# Side-chain changes in a minibinder for oligoribonuclease

A tryptophan near the C-terminus of bacterial oligoribonuclease marks one end of the site we consider here. From there, a helix and a neighbouring loop run toward a patch of glutamates.

The target: MEIDKHKKPTKFLWVDLEMTGLDPEQHVIIEVAAEVTDLEFKTLASYEALIKHDQSVIDRSNEWAAKQHAASGLTERCQAEGRAETEVIHELVGFIQAQFGQEPAVLAGNSIHNDRLFIKKWWPEVDSLLHYRMLDVSSWKVVMQTKYGLNFIKPETHRAFEDIQGSIAELQYYLEWLGKHGSQDR

The starting binder, 68 residues long: SPLNREVRRVRRRYEALKFLMKSNPGMDKAARRALFQEILRVAWRLHQLLQLQRRVRAANGGIDPDDD

A model of the two together, with the target as the first chain:
């Protein structure tokens, strides 16, 4: 039940959110995917949900997000299949607690600090289960590109589950490269 | 060279798969996920080959047998 904030992480909580824009004060979460992996990035469990909001809330989406989600079909699926946000929060809390117990969950993903801002705003019950540190693959990207000239280019789908898979693959690629070449100053 | 030919082949496949996903935004969920997993597998392979190509070039003093 209670989080031991000093417990050494043994697992990662990979998260991607789809939101109606970039401002947590004006925009909302419409899709969540979460995947728990061990430190070798082996999948242990996964969760995903679509979230239904009133149309007036969706209508306040920023223009770019609205276009992306219309094009992907996400907006239509959220209206048809989306669930109440309170139900999703409850399920996600239970999912994290089942997988992590007293271990604080380290959030992982690309630019994950943006997801953290939305979680802090809208899902404080989820935030209370999280480690204060995050594993941001975008920080790895910066180091790998600028120091080693290494790129891993993948398409972004703007669908939460697939984007998680891309983030995991990207970090694994960087770590494999370092294991083979980083100590040799290449 | 065999390496350079393989790089070109894998790059072409990577680009073709990306185009297929982009051209089919209404693809059903299972098909889209399978396609995306293939894209990731091919991307990984392509980047491994590009790493090897750079190492071969460095070992040859910056000269690739297919250069010139």
């Amino acid at each position: 039940m209670e989080i031991d904030k000093h417990k050494k992480p043994t697992k990662f909580l990979w998260v991607d959110l789809e939101m109606t824009g970039l401002d947590p004060e004006q925009h909302v979460i419409i899709e969540v995917a979460a995947e728990v992996t061990d430190l070798e990035f082996k999948t242990l469990a996964s969760y995903e949900a679509l979230i239904k909001h009133d149309q007036s809330v969706i209508d306040r989406s920023n223009e770019w997000a609205a276009k992306q989600h219309a094009a992907s079909g996400l907006t239509e699926r959220c209206q048809a299949e989306g669930r109440a946000e309170t139900e999703v929060i409850h399920e996600l809390v239970g999912f994290i607690q089942a997988q992590f117990g007293q271990e604080p969950a380290v959030l992982a993903g690309n630019s994950i600090h943006n997801d953290r801002l939305f979680i802090k705003k809208w899902w404080p019950e989820v935030d209370s289960l999280l480690h204060y540190r995050m594993l941001d693959v975008s920080s790895w990207k910066v180091v790998m590109q600028t120091k080693y000239g290494l790129n891993f280019i993948k398409p972004e789908t703007h669908r939460a589950f697939e984007d998680i898979q891309g983030s995991i693959a990207e970090l694994q690629y960087y770590l494999e490269w370092l294991g083979k070449h980083g100590s040799q100053d290449r | 060279s065999p390496l350079n030919r393989e790089v070109r082949r894998v790059r072409r496949r990577y680009e073709a798969l990306k185009f297929l996903m982009k051209s089919n935004p209404g693809m059903d969920k299972a098909a889209r996920r399978a396609l995306f997993q293939e894209i990731l597998r091919v991307a990984w392979r392509l980047h491994q080959l590009l790493q090897l190509q750079r190492r071969v070039r460095a070992a040859n003093g910056g000269i690739d047998p297919d250069d010139d």

The binder meets this surface mainly through its second helix, which holds every changed position except 14 and 21, both on the first. Each variant is made from, and compared with, the best design so far, called the reference. All structures and binding effects here are computed, not measured.

1. Binder Y14 grazes the target loop at I153, K154 and P155. Does Y14F improve complementarity? Prediction: no, binding is about the same, so tyrosine stays. Phenylalanine rests against target I153 and P155, suggesting that the hydroxyl matters little in this design.

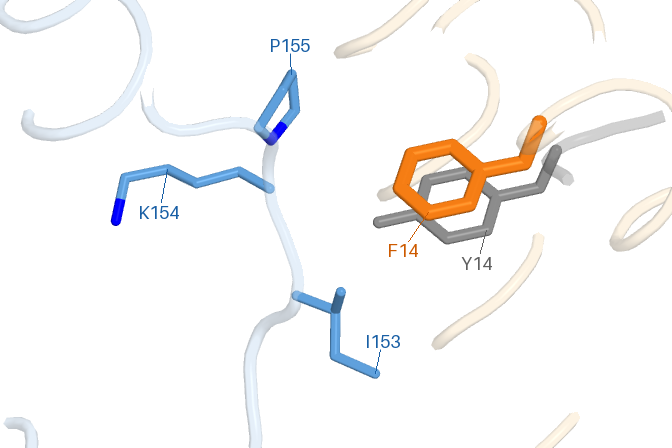
Y14F beside target I153, K154 and P155, with the old side chain gray, the new one orange and target residues blue. These views use one predicted model apiece and draw its polar contacts as dashes; the text counts only contacts that most of the models share.

2. Binder A43 lightly touches target F152 and I153, while R55 leans on target H181. True or false: A43E with R55M strengthens binding. Prediction: false; binding gets weaker. No reliable pose emerges. A charge beside nonpolar loop residues may be costly, as may losing the arginine, but the two cannot be separated here.

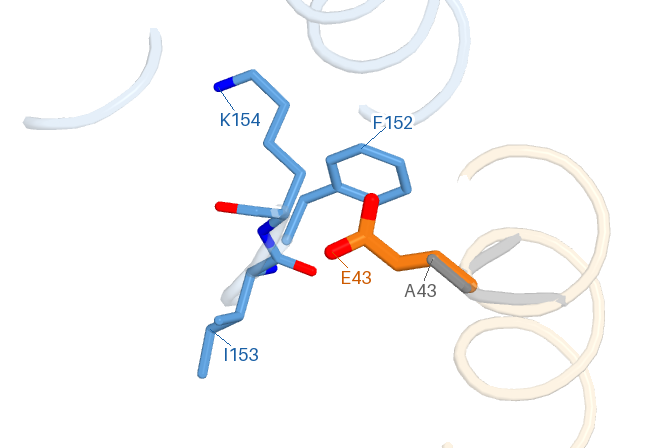
A43E, laid onto the reference pose, near target F152, I153 and K154.

3. Binder Q48 just reaches target Y173 and E176. Should we expect Q48N to boost binding? Prediction: no, expect essentially no change. Asparagine lies against target Y173 and hydrogen-bonds to it, perhaps only replacing bonds to water. Q48 stays.

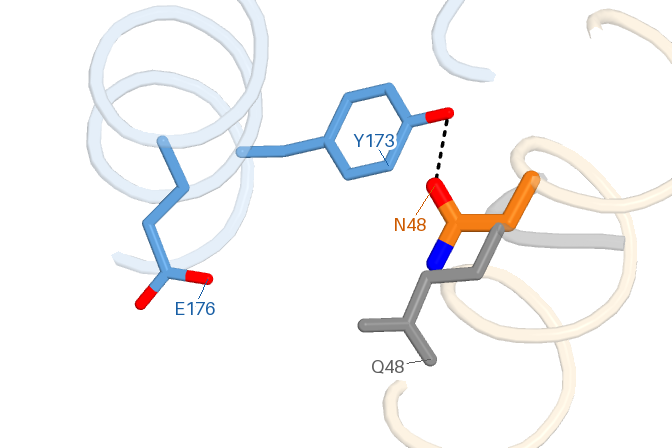
Q48N beside target Y173 and E176.

4. Binder Q51 rests on target L150. Would Q51D be preferred over the reference? Prediction: yes, it binds far better and becomes the reference. Aspartate keeps that contact and hydrogen-bonds to target W177; its short carboxylate probably sits well to accept the indole NH. Elsewhere, binder R54 bonds to the backbone of target Y148, and binder Y14 and H47 settle against target P155 and N151, respectively.

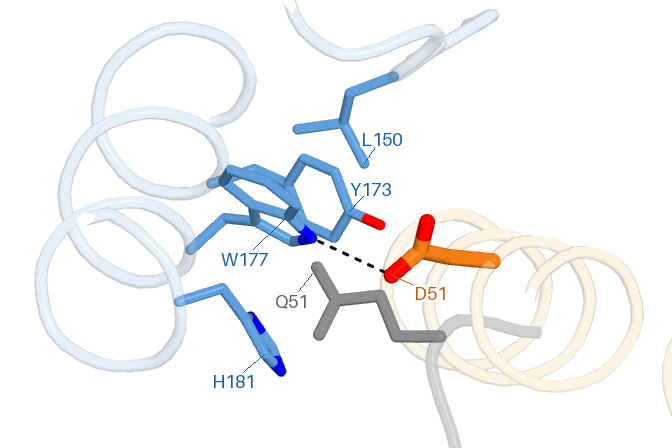
Q51D among target L150, Y173, W177 and H181.

5. Binder R32 forms a salt bridge with target E162, close to the like charges of target R77 and R159. Does R32K bind less or more avidly than the reference? Prediction: much less avidly. Lysine keeps the bridge, but the binder shifts, and its R33 trades target E48 for E35. Arginine's broad guanidinium group may hold an alignment that charge alone cannot.

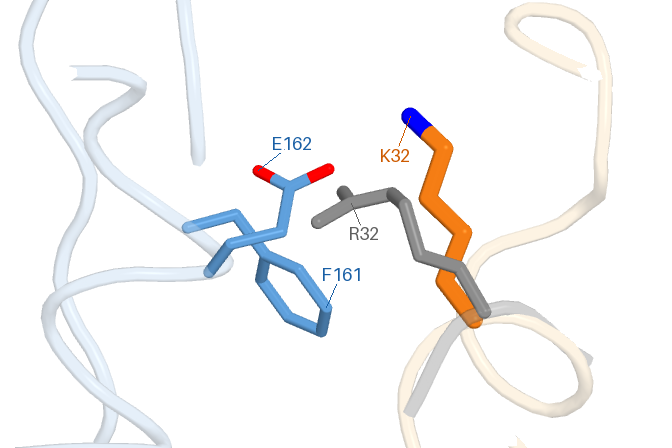
R32K near target F161 and E162, with the reference binder laid onto the new pose.

6. Binder K29 and R33 both pair with target E48, and R33 also meets target E162 and F161. Does K29F with R33K improve the fit? Prediction: no, binding worsens sharply. Neither new side chain holds a steady contact. The lost salt bridges are the likely cost, though each change's share is unknown.

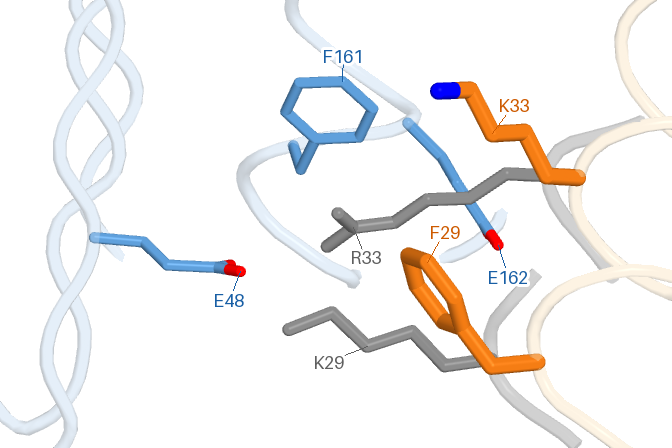
K29F and R33K with target E48, F161 and E162.

7. Binder L40 nestles against Q165, G166 and A169 on the target helix. True or false: L40E strengthens binding. Prediction: false; binding gets far weaker. The binder's placement becomes uncertain. Presumably a carboxylate pays heavily for shedding water against this uncharged patch.

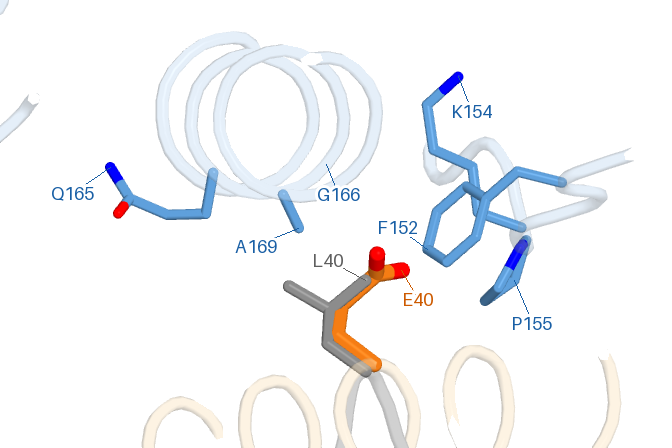
L40E, laid onto the reference pose, facing target P155, Q165, G166 and A169.

8. Binder D51 touches target L150 and hydrogen-bonds to target W177. Should we expect a boost from D51E? Prediction: no, expect a steep decline. Glutamate only brushes those partners, while binder R54 loses its bond to target Y148 and binder R55 leaves target H181. Since the charge is unchanged, the extra methylene probably spoils the geometry.

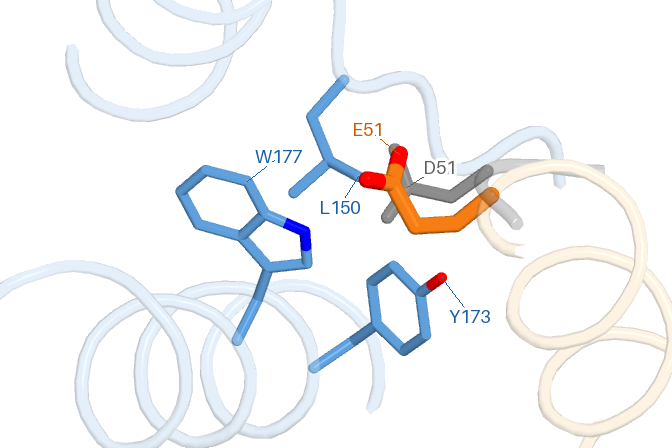
D51E beside target L150, Y173 and W177.

9. Binder R32 pairs with target E162, and binder F36 covers target P155, T157, E162 and Q165. Would R32E with F36L be preferred? Prediction: no, the reference binds far better. The new glutamate pairs with target R159 but lies near the negative E162, leucine keeps only target E162 and Q165, and the pose moves. Repulsion, reduced packing or both could be responsible.

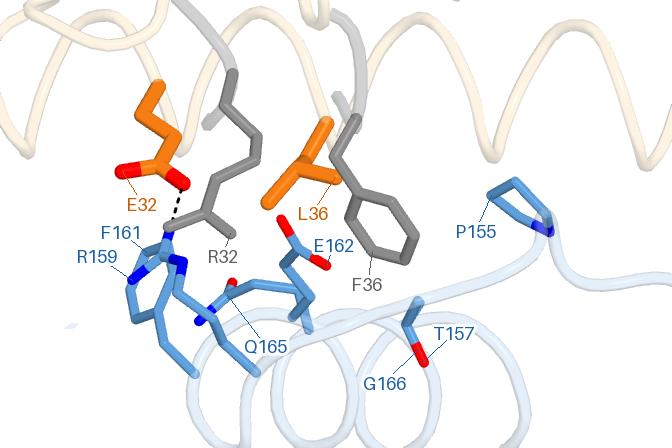
R32E and F36L among target P155, T157, R159, E162 and Q165.

10. Binder Y14 lies on target P155, and binder A43 skims target F152 and I153. Does Y14F with A43D bind less or more avidly? Prediction: far less avidly. There is no dependable pose to inspect. Y14F alone is neutral in the starting design, so suspicion falls on placing aspartate beside nonpolar loop residues.

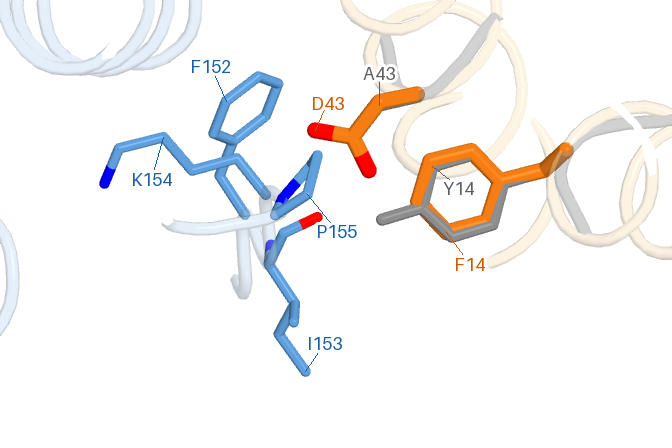
Y14F and A43D, laid onto the reference pose, along target F152 to P155.

11. Binder Y14 contacts target P155, while binder R33 bridges to target E48 and E162 and lies against F161. Does Y14V with R33N improve complementarity? Prediction: no, binding worsens greatly. The complex cannot be modelled with confidence. Losing an aromatic ring and a long cation together plausibly loosens both helices' hold.

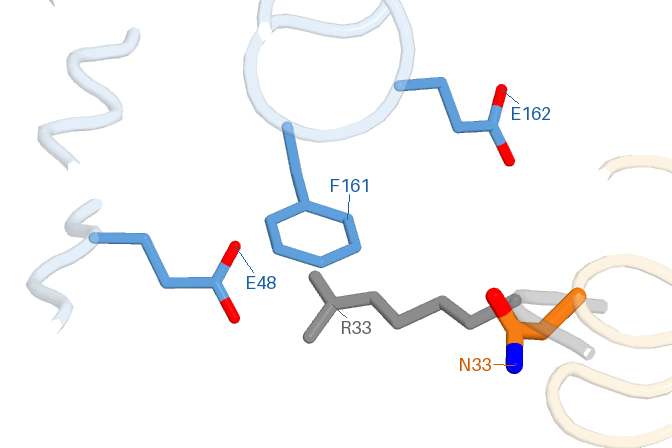
R33N with target E48, F161 and E162.

12. Return to binder L40, set against target Q165, G166 and A169. True or false: L40F strengthens binding. Prediction: false; binding gets much weaker. No trustworthy pose results. Phenylalanine is also nonpolar, so its larger, rigid ring is the likely difficulty.

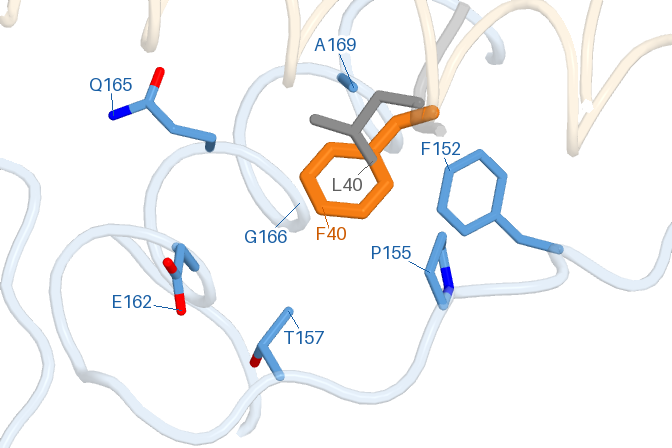
L40F amid target F152, P155, Q165, G166 and A169.

13. Should we expect L40S, at that same contact with target Q165, G166 and A169, to boost binding? Prediction: no, expect a large decline. Serine merely grazes target I153 and P155, the binder shifts, and its W44 leaves target Q172 and E176. Taken with glutamate and phenylalanine, this suggests that both leucine's size and its nonpolar character matter.

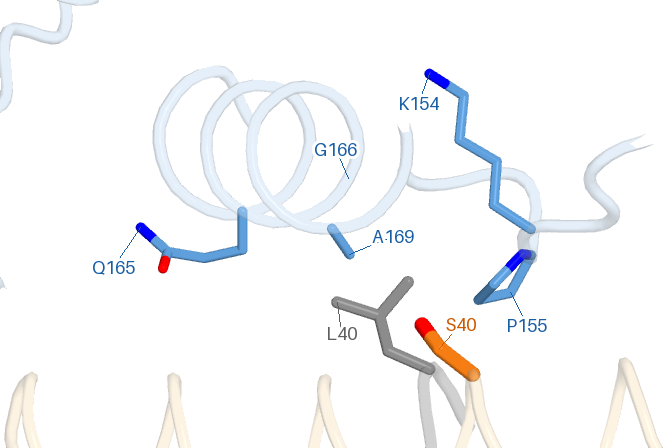
L40S near target P155, Q165, G166 and A169.

14. Binder R54 hydrogen-bonds to the target backbone at Y148 and G149, and binder R55 rests on target H181. Would R54Y with R55E be preferred? Prediction: no, the reference binds much better. Tyrosine finds no lasting partner, and glutamate scarcely reaches H181. A new bond from binder D51 to that histidine apparently cannot make up for the arginines' contacts.

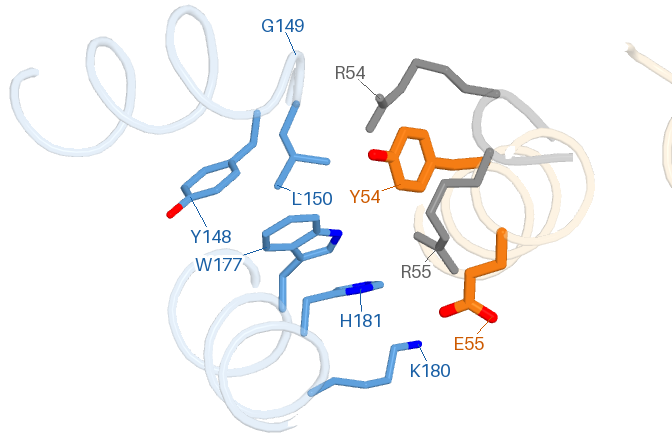
R54Y and R55E near target Y148, G149, W177 and H181.

15. Binder D51 meets target L150 and bonds to target W177. Does D51V bind less or more avidly than the reference? Prediction: less avidly. Valine makes no stable contact, and the pose changes. It cannot accept a hydrogen bond, while glutamine and glutamate are longer than aspartate, so the position seems to favor a short acceptor.

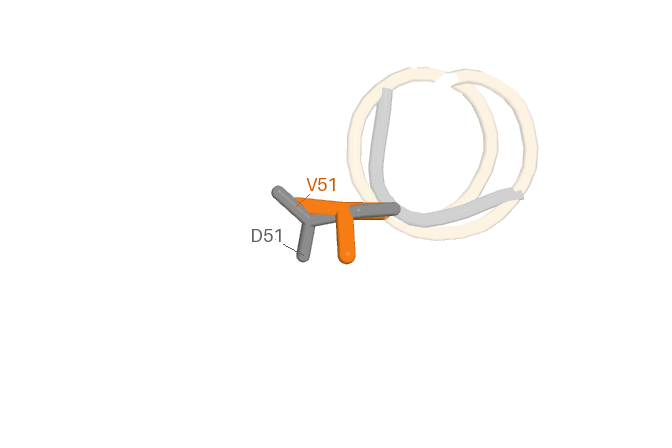
D51V, with the reference binder laid onto the new pose and no target residue close enough to draw.

16. Binder R55 lies against target H181. Does R55L improve the fit? Prediction: no, binding worsens. Leucine has no consistent target contact, probably because it lacks arginine's reach.

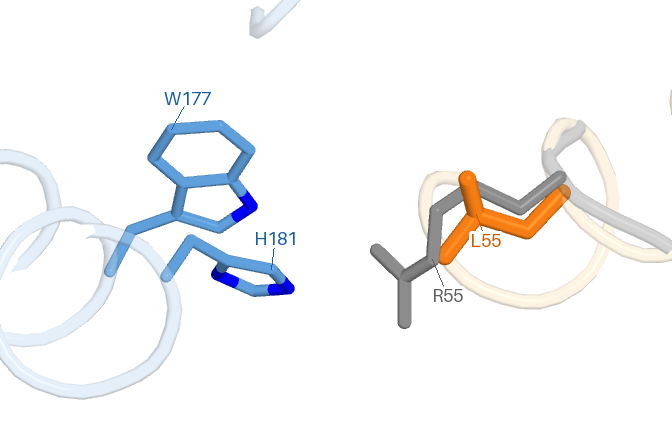
R55L with target W177 and H181.

17. Consider a polar amide in place of binder R55, the partner of target H181. True or false: R55N strengthens binding. Prediction: false; binding gets far weaker. Asparagine also loses the contact, again pointing to length. The contacts do not explain why it fares worse than leucine.

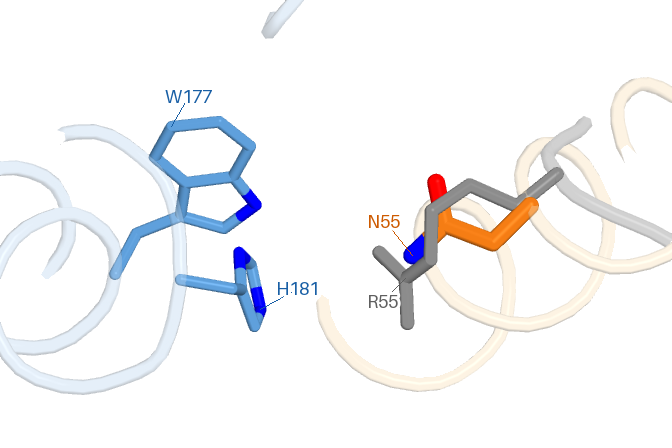
R55N with target W177 and H181.

18. Binder M21 brushes target T157. Binder H47 bonds to the target backbone at N151 and I153 and sits against target F152 and Y173. Should we expect M21I with H47N to boost binding? Prediction: yes, a boost is likely, and both changes enter the reference. Isoleucine only skims target E162. Asparagine keeps the I153 bond and both aromatic neighbours, but lets go of N151. Binder Y14 gains contact with target I153 and a bond to the K154 backbone, while binder L40 leaves target G166 and A169. The binder may sit closer to the loop, though neither change can be credited alone.

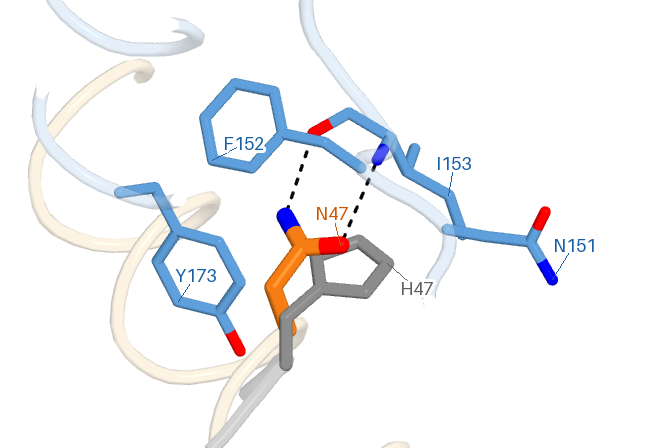
H47N among target N151, F152, I153 and Y173.

The best design overall carries M21I, H47N and Q51D. It has a confidently modelled interface and is predicted to bind far better than the start.

Its sequence: SPLNREVRRVRRRYEALKFLIKSNPGMDKAARRALFQEILRVAWRLNQLLDLQRRVRAANGGIDPDDD

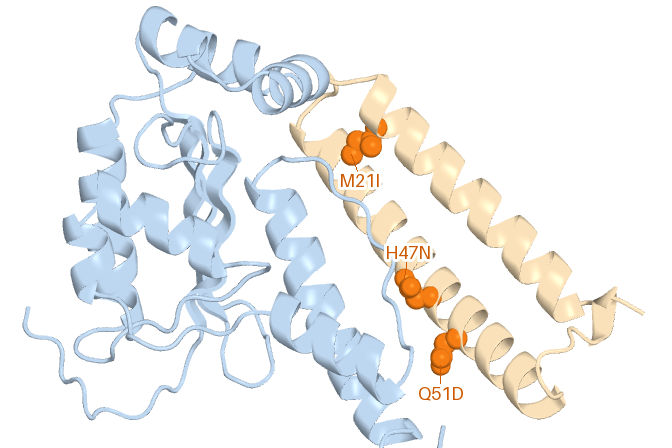
The whole final complex, with the target pale blue, the binder pale orange and the M21I, H47N and Q51D side chains as orange spheres.

What, then, does this target want? Beside target L150 and W177, the predictions favor a short hydrogen-bond acceptor, aspartate, at binder position 51. Nearby they favor long arginines: R55 reaching target H181 and, less certainly, R54 bonding to the target backbone at Y148 and G149.

In the middle, they favor a medium nonpolar side chain, leucine, at binder position 40. Binder Y14, F36 and I39 gather around target P155, and binder W44 lies on the target helix, although I39 and W44 are never varied. Asparagine at 47, together with isoleucine at 21, is preferred along the loop. At the acidic end, the favored designs keep binder K29, R32 and R33 to pair with target E48 and E162.

The predictions argue against a longer or nonpolar side chain at binder position 51, a shorter one at 55, lysine at 32, and a charged, bulky or tiny one at 40. Acids at 43 also look unfavorable, though that evidence comes only from paired changes.